# Minibinder against a thioredoxin: design review, round by round

The target is thioredoxin 1 from *Oceanidesulfovibrio*, and the sequence used here may be only one domain of it. Thioredoxins are best known as small proteins that reduce disulfide bonds in other proteins.

Target sequence: MMQNTTTTVCQDTIEASTGTLLVGFLGTSYAMSVQAMDVEWLCRNRLEFLPVCGEPSLYSSYSVRGLPTYVLFENGKEVGRHLGRLDADALDSLLEAVFGVLKCQ

The site centres on a helical stretch from Met32 to Arg44, with Met37 and Trp41 offering greasy surface and Asp38 and Glu40 offering negative charge. Around it lie the loop residues Thr28, Tyr30 and Ala31, a second loop from Cys53 to Glu55, and the strand residues Phe49 to Pro51.

The binder is a 90-residue bundle of four helices.

Starting binder sequence: NDFFKAMREGMSPEAYAFLEDFDKKIKELSKEELESFYDRIDRTKKLYQKMIDAEKAKENPDKEVLDFLKENYDLAENMLLLIQLQIQEQ

Predicted structure:
């Protein structure tokens, strides 16, 4: 019997997701958790957000090489990502690159 | 206020500061926005519980991962309490 892991829980969540989901791949450092609290507010009632941390296979399964990495999924498929701290400007840029017209290409 | 007085001894200074600021910020949200936010955080909390259960079921649970998951579960719980209190005040 295959053991449930953070990787399998996350994969199942992403694959079952409909609409837009932002996943924050984090490490265990407290500083990174604090940064993710800001992302909770940025998303609030507008964007589904799931910060995660787990075994190495979690990160390799999504080609995550550095932390933090934020990956945007649409209907279970990756549509964009951002490496590093995600502030309001970075989130706006990510969403514009994926869903909107980039200002002044 | 009574919520923060009760919770101060059990949380990190950074989580406390976030929750204090969060409480002020959610006062700007409409009831519909608060309810939507509540539902999102509740879904996230339930996912953290699933991840906590999965980590605990491992032969060798990683304490740092488990601590991360539990801290985020607790943060979600506190956010839900603050949102619920704000909904009741409207």
């Amino acid at each position: 019997m295959m053991q449930n892991t953070t990787t399998t829980v996350c994969q199942d969540t992403i694959e079952a997701s409909t609409g837009t989901l932002l996943v924050g791949f984090l490490g265990t450092s407290y500083a990174m958790s604090v940064q993710a609290m800001d992302v909770e507010w940025l998303c609030r009632n507008r964007l589904e957000f799931l910060p995660v941390c787990g075994e190495p296979s979690l990160y390799s399964s999504y080609s995550v090489r550095g932390l933090p990495t934020y990956v945007l999924f649409e209907n279970g498929k990756e549509v964009g990502r951002h490496l590093g701290r995600l502030d309001a400007d970075a989130l706006d840029s990510l969403l514009e690159a994926v869903f909107g017209v980039l200002k002044c290409q | 206020n009574d919520f923060f007085k009760a919770m101060r001894e059990g949380m990190s200074p950074e989580a406390y500061a976030f929750l204090e600021d969060f409480d002020k910020k959610i006062k700007e949200l409409s009831k519909e926005e608060l309810e939507s936010f509540y539902d999102r955080i509740d879904r996230t909390k339930k996912l953290y519980q699933k991840m906590i259960d999965a980590e605990k079921a491992k032969e060798n649970p990683d304490k740092e991962v488990l601590d991360f998951l539990k801290e985020n579960y607790d943060l979600a719980e506190n956010m839900l309490l603050l949102i619920q209190l704000q909904i009741q005040e409207q």

In the starting model, binder helix 2 and the loop after it faced target Tyr30, Met37 and Trp41. Helix 3 ran past target Glu40, Arg44 and the Phe49 to Pro51 strand, and helix 4 covered Thr28 and Cys53. Everything below, structures and outcomes alike, was computed; no assay has tested any of it. Each round tried one mutation on the working design, which changed only when the mutation was predicted to improve binding.

1. The first mutation was Phe37Leu, on binder helix 3. Phe37 lay against target Trp41, Arg44 and Asn45. The effect of Phe37Leu on predicted binding, judged against the working design, was a large reduction. Leu37 kept only a slight contact with Arg44. The likely reason is that leucine is smaller and lacks the aromatic ring, so it could not cover the same surface.

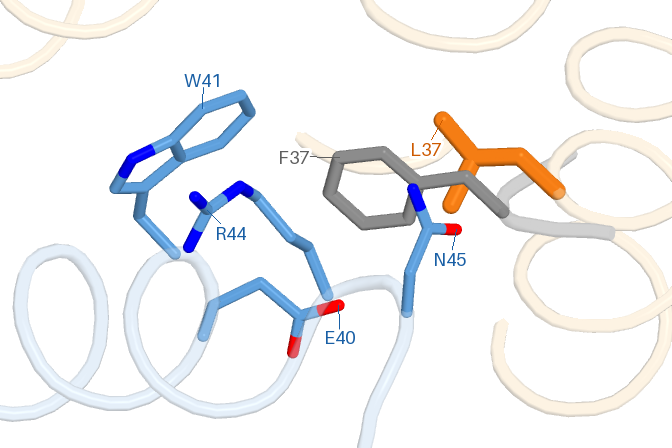
Phe37Leu beside target Glu40, Trp41, Arg44 and Asn45, with the old side chain in gray, the new one in orange and the target residues in blue. Each close-up shows one of several predicted models, with close polar atoms joined by dashes; the discussion ignores those that don't recur across predictions.

2. Next came Lys25Leu, on binder helix 2, where Lys25 rested against target Trp41. The Lys25Leu form of the binder was predicted to grip the target far less tightly. Leu25 still met Trp41 and reached Arg44 as well, but the neighbouring binder residue Phe22 lost its contact with Trp41. The mutation also removed a positive charge near an acidic part of the target, which may have mattered, though the contacts do not fully account for so large a drop.

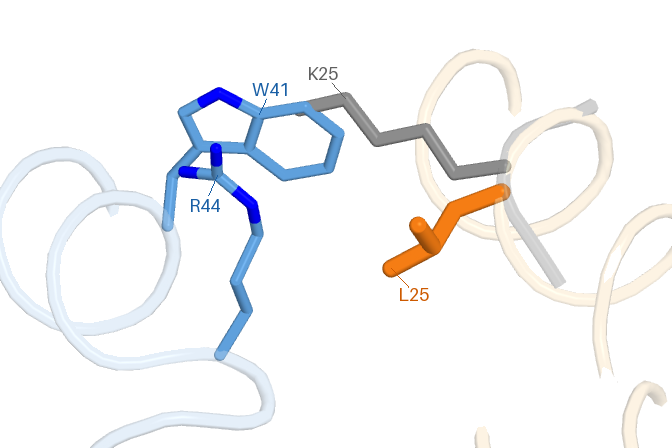
Lys25Leu beside target Trp41 and Arg44, with the old binder laid onto the new pose.

3. Glu14Leu was made near the start of binder helix 2. Glu14 sat against target Tyr30 and Val34. Once Glu14Leu was made, the binder was predicted to grip the target more loosely than the working design did. Yet Leu14 kept both neighbours, and its backbone gained a hydrogen bond to Tyr30. Nothing in these contacts explains the loss.

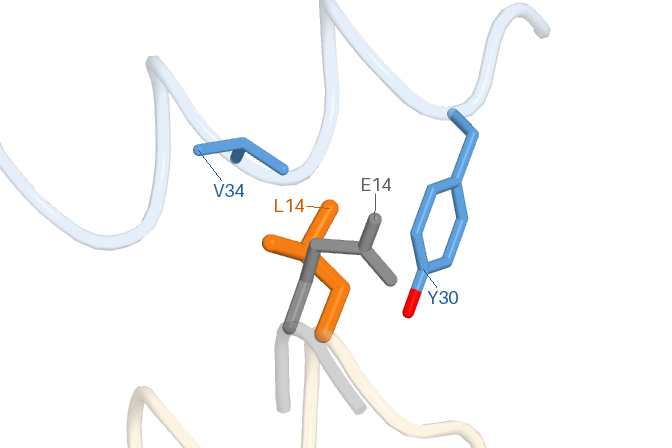
Glu14Leu beside target Tyr30 and Val34.

4. Leu29Phe changed the loop between binder helices 2 and 3, where Leu29 pressed on target Trp41. The effect of Leu29Phe on predicted binding, judged against the working design, was a large reduction. Phe29 still met Trp41, and binder Glu71 and Asn72 each gained a hydrogen bond to target Ser33. The larger ring may have been too bulky for this spot, but the contacts themselves do not show why the design fared so badly.

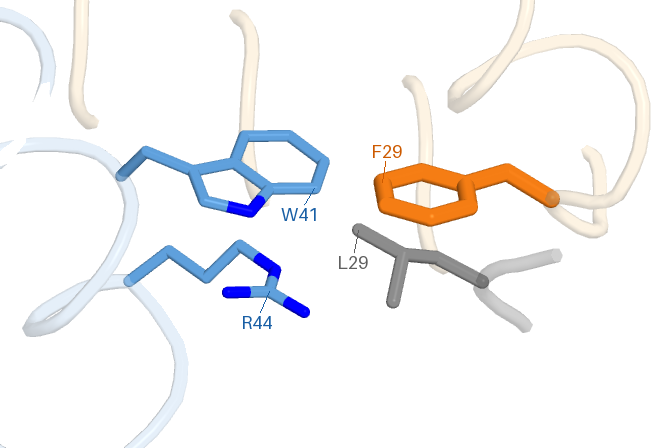
Leu29Phe beside target Trp41 and Arg44.

5. Thr44Lys was made on binder helix 3. The side chain of Thr44 made a hydrogen bond to the backbone of target Phe49. The Thr44Lys form of the binder was predicted to grip the target more tightly, and Lys44 was carried forward. The new side chain kept the hydrogen bond to the Phe49 backbone and added a salt bridge with target Glu40. Elsewhere, binder Asn72 gained a hydrogen bond to Ser33. The likeliest gain is the pairing of lysine's positive charge with the negative Glu40.

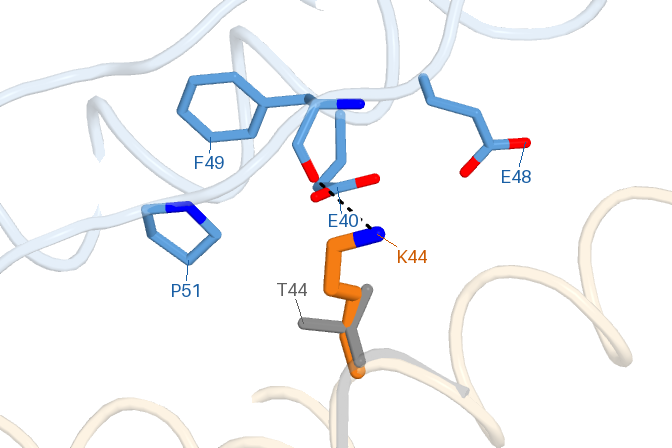
Thr44Lys beside target Glu40, Glu48, Phe49 and Pro51, with the old binder laid onto the new pose.

6. Glu64Arg reversed a charge on binder helix 4, where Glu64 lay against target Thr28. Once Glu64Arg was made, the binder was predicted to grip the target about as tightly as the working design did. Arg64 held the same contact with Thr28. Since threonine is uncharged, it probably has little preference between the two.

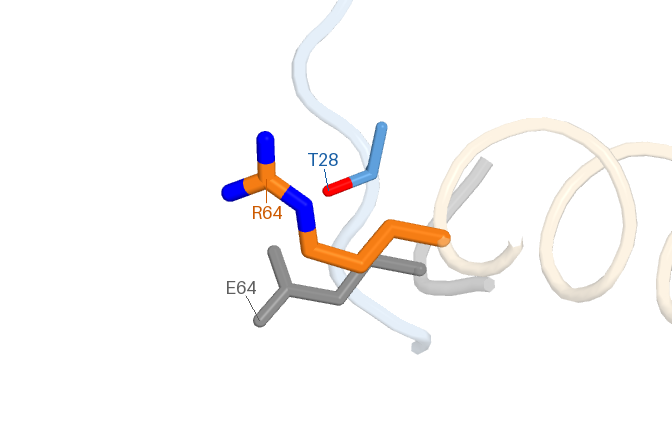
Glu64Arg beside target Thr28.

7. Glu71Ile was also on binder helix 4. Glu71 touched target Tyr30 and made a hydrogen bond to Ser33. The effect of Glu71Ile on predicted binding, judged against the working design, was neutral. Ile71 lost the hydrogen bond but lay against both Tyr30 and Ser33. Greasy contact may have made up for the lost polar one.

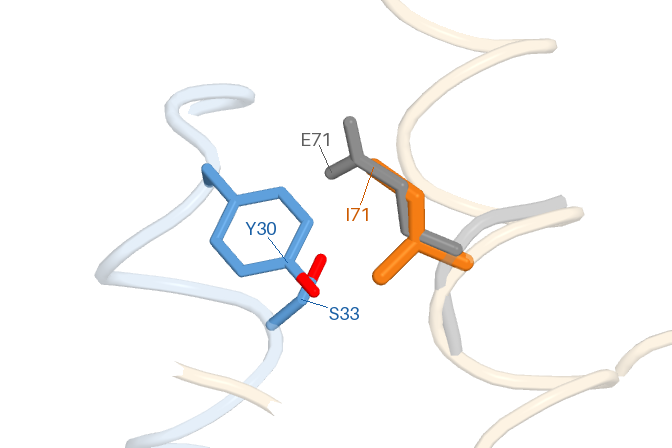
Glu71Ile beside target Tyr30 and Ser33.

8. Arg40Glu reversed a charge on binder helix 3. Arg40 formed a salt bridge with target Glu40, lay against Cys43 and Arg44, and made a hydrogen bond to the backbone of Leu47. The Arg40Glu form of the binder was predicted to grip the target far less tightly. The new glutamate faced target Glu40 with a like charge. It still touched Arg44 and made a hydrogen bond to the backbone of Asn45, while binder Ser36 gained a hydrogen bond to Asn45 and binder Leu69 met Cys53. Binder Glu64 lost its contact with Thr28. Repulsion in place of attraction at Glu40 is the probable cause.

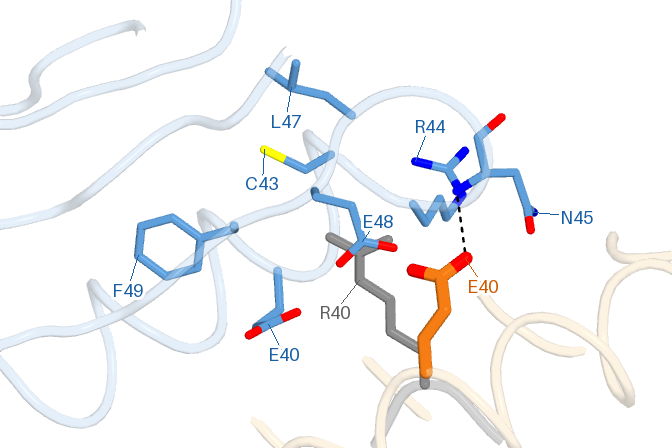
Arg40Glu beside target Glu40, Cys43, Arg44, Asn45, Leu47, Glu48 and Phe49.

9. Leu47Met was made on binder helix 3, where Leu47 had only a light touch on target Leu50 and Pro51. Once Leu47Met was made, the binder was predicted to grip the target about as tightly as the working design did. Met47 settled more firmly against Pro51. Both side chains are greasy and similar in size, which may be why the swap cost and gained so little.

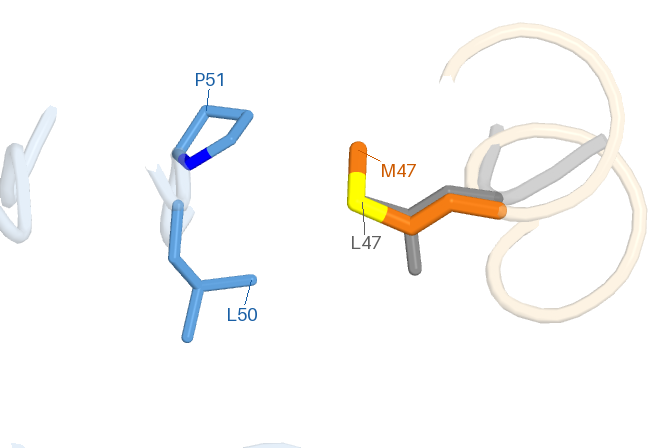
Leu47Met beside target Leu50 and Pro51.

10. Glu14Asp returned to binder helix 2, where Glu14 now touched only target Tyr30. The effect of Glu14Asp on predicted binding, judged against the working design, was neutral. Asp14 kept the Tyr30 contact. The charge was unchanged and the side chain only slightly shorter, so a small effect is unsurprising.

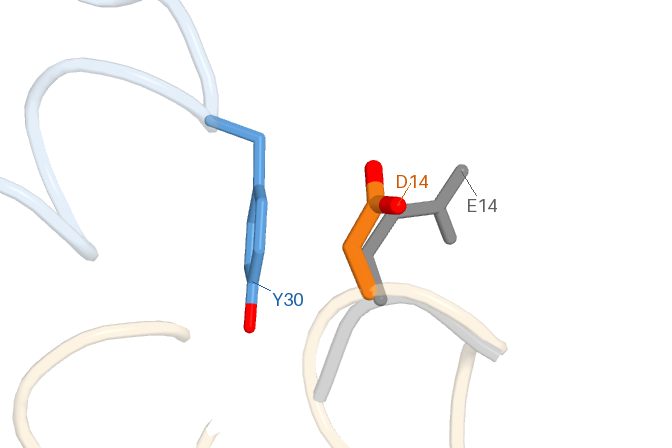
Glu14Asp beside target Tyr30.

11. Phe22Gln replaced an aromatic residue on binder helix 2 that lay against target Trp41. The Phe22Gln form of the binder was predicted to grip the target just as tightly. Gln22 made only faint contact with Asp38 and Trp41, and binder Glu64 lost its contact with Thr28. Against that, binder Lys25 gained a salt bridge with Asp38, and binder Ile41 met Glu40. The new salt bridge may have offset the lost aromatic contact.

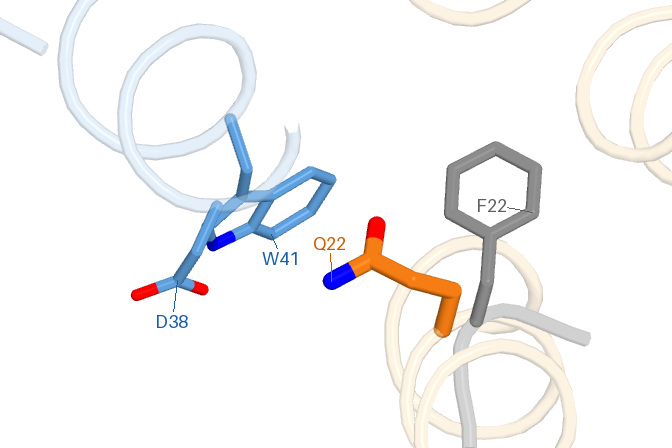
Phe22Gln beside target Asp38 and Trp41.

12. Val65Ile added a little bulk on binder helix 4, where Val65 sat against target Gly54. Once Val65Ile was made, the binder was predicted to grip the target more loosely than the working design did. Ile65 had no steady contact with the target, although binder Ile41 gained one with Glu40. The longer side chain may simply have fitted less well beside Gly54.

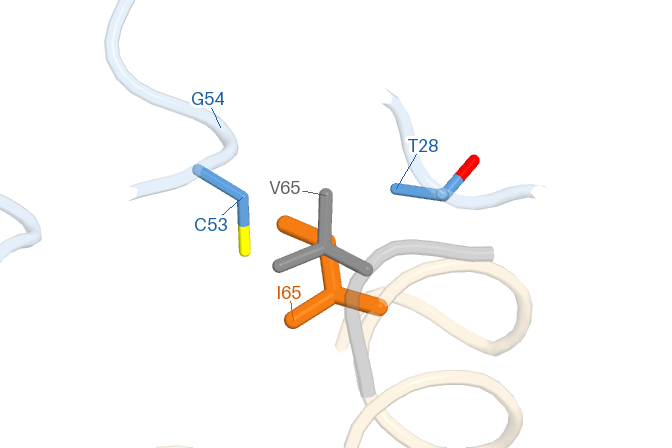
Val65Ile beside target Thr28, Cys53 and Gly54.

13. Met51Asn put a polar residue on binder helix 3, where Met51 only grazed target Thr6 and Pro51. The effect of Met51Asn on predicted binding, judged against the working design, was neutral. Asn51 made no steady contact, and binder Ile41 came to rest against Glu40. With so little contact to begin with, there was probably little to lose.

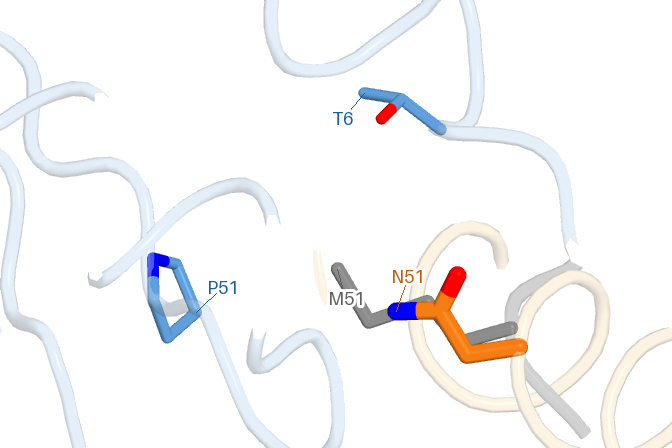
Met51Asn beside target Thr6 and Pro51.

14. Met79Phe was made on binder helix 4, where Met79 lay against target Met37. The Met79Phe form of the binder was predicted to grip the target less tightly. Phe79 still met Met37, while binder Glu64 lost its contact with Thr28. The stiffer aromatic ring may suit this place less than flexible methionine, but the contacts leave the cause uncertain.

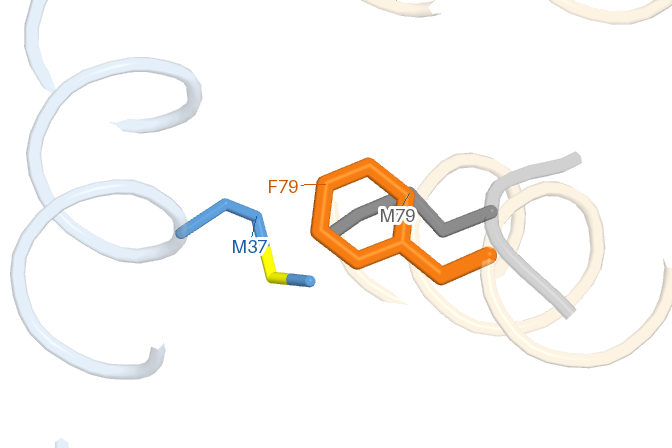
Met79Phe beside target Met37.

15. Ser36Thr was a small change on binder helix 3, at a residue with no steady target contact. Once Ser36Thr was made, the binder was predicted to grip the target about as tightly as the working design did. Thr36 made no steady contact either, which fits a position with little direct part in the interface.

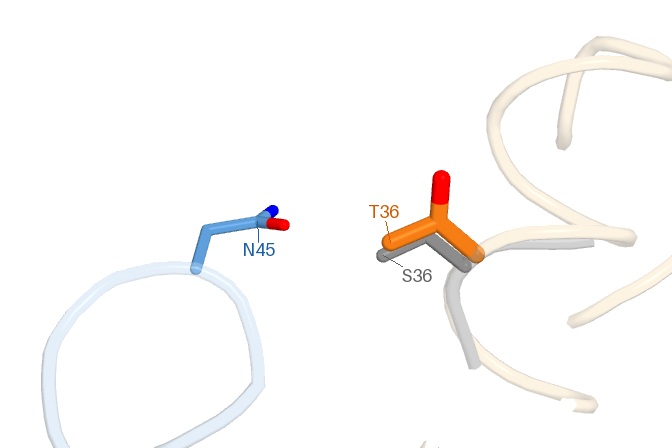
Ser36Thr beside target Asn45.

16. Glu14Leu was tried again, this time with Lys44 in place. Glu14 touched target Tyr30. The effect of Glu14Leu on predicted binding, judged against the working design, was an improvement, and Leu14 was carried forward. It lay against Tyr30 and Ala31. Binder Arg40 gained contact with Glu40, Lys58 a hydrogen bond to the Gly54 backbone, and Val65 contact with Cys53; Asn72 lost its hydrogen bond to Ser33. Leucine's greasy side chain suits Tyr30 and Ala31, but that alone cannot explain why the same mutation was unfavorable in round 3.

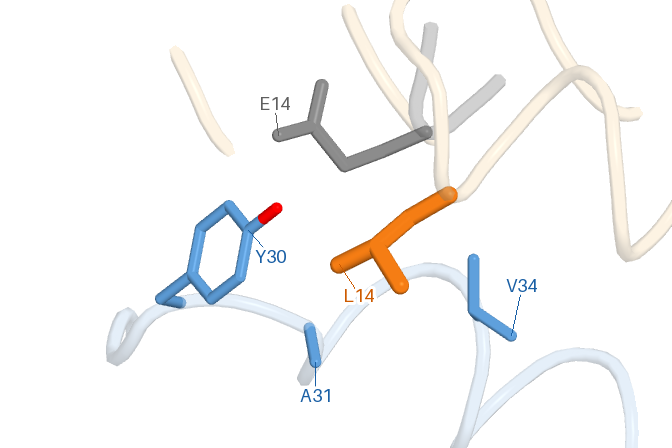
Glu14Leu beside target Tyr30, Ala31 and Val34.

The best design overall was the starting binder with Thr44Lys and Glu14Leu together. It was predicted to bind far better than the start, and its modelled interface was confident.

Final binder sequence: NDFFKAMREGMSPLAYAFLEDFDKKIKELSKEELESFYDRIDRKKKLYQKMIDAEKAKENPDKEVLDFLKENYDLAENMLLLIQLQIQEQ

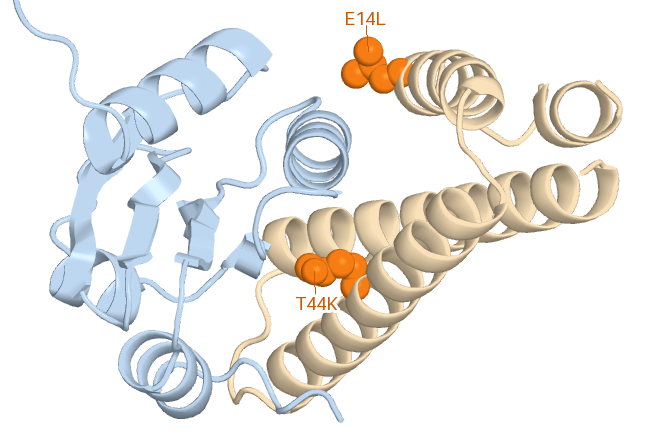
The whole final complex, with the target in pale blue, the binder in pale orange and the side chains that differ from the start, at positions 14 and 44, as orange spheres.

What does this target want from a binder? The predictions favor positive charge on helix 3 facing target Glu40: arginine at binder position 40, where glutamate was heavily penalized, and lysine at 44. They favor an aromatic residue at 37 to cover Trp41 and Arg44, and keeping Lys25 and Leu29 beside Trp41, since the one replacement tried at each cost a great deal. On helix 4, valine at 65 and methionine at 79 were preferred to the bulkier isoleucine and phenylalanine.

Position 14 calls for caution. Leucine there was predicted to hurt in the starting design and help once Lys44 was present, so it is best judged in that setting. Positions 22, 36, 47, 51, 64 and 71 tolerated the single change tried at each, which leaves room for other needs. Phe18, Arg43, Tyr48, Phe68 and Leu75 also touch the target in the final model, but were never varied, so their worth is inferred from contacts alone. Above all, the predictions advise against placing negative charge opposite Glu40, or assuming that a contact kept means binding kept.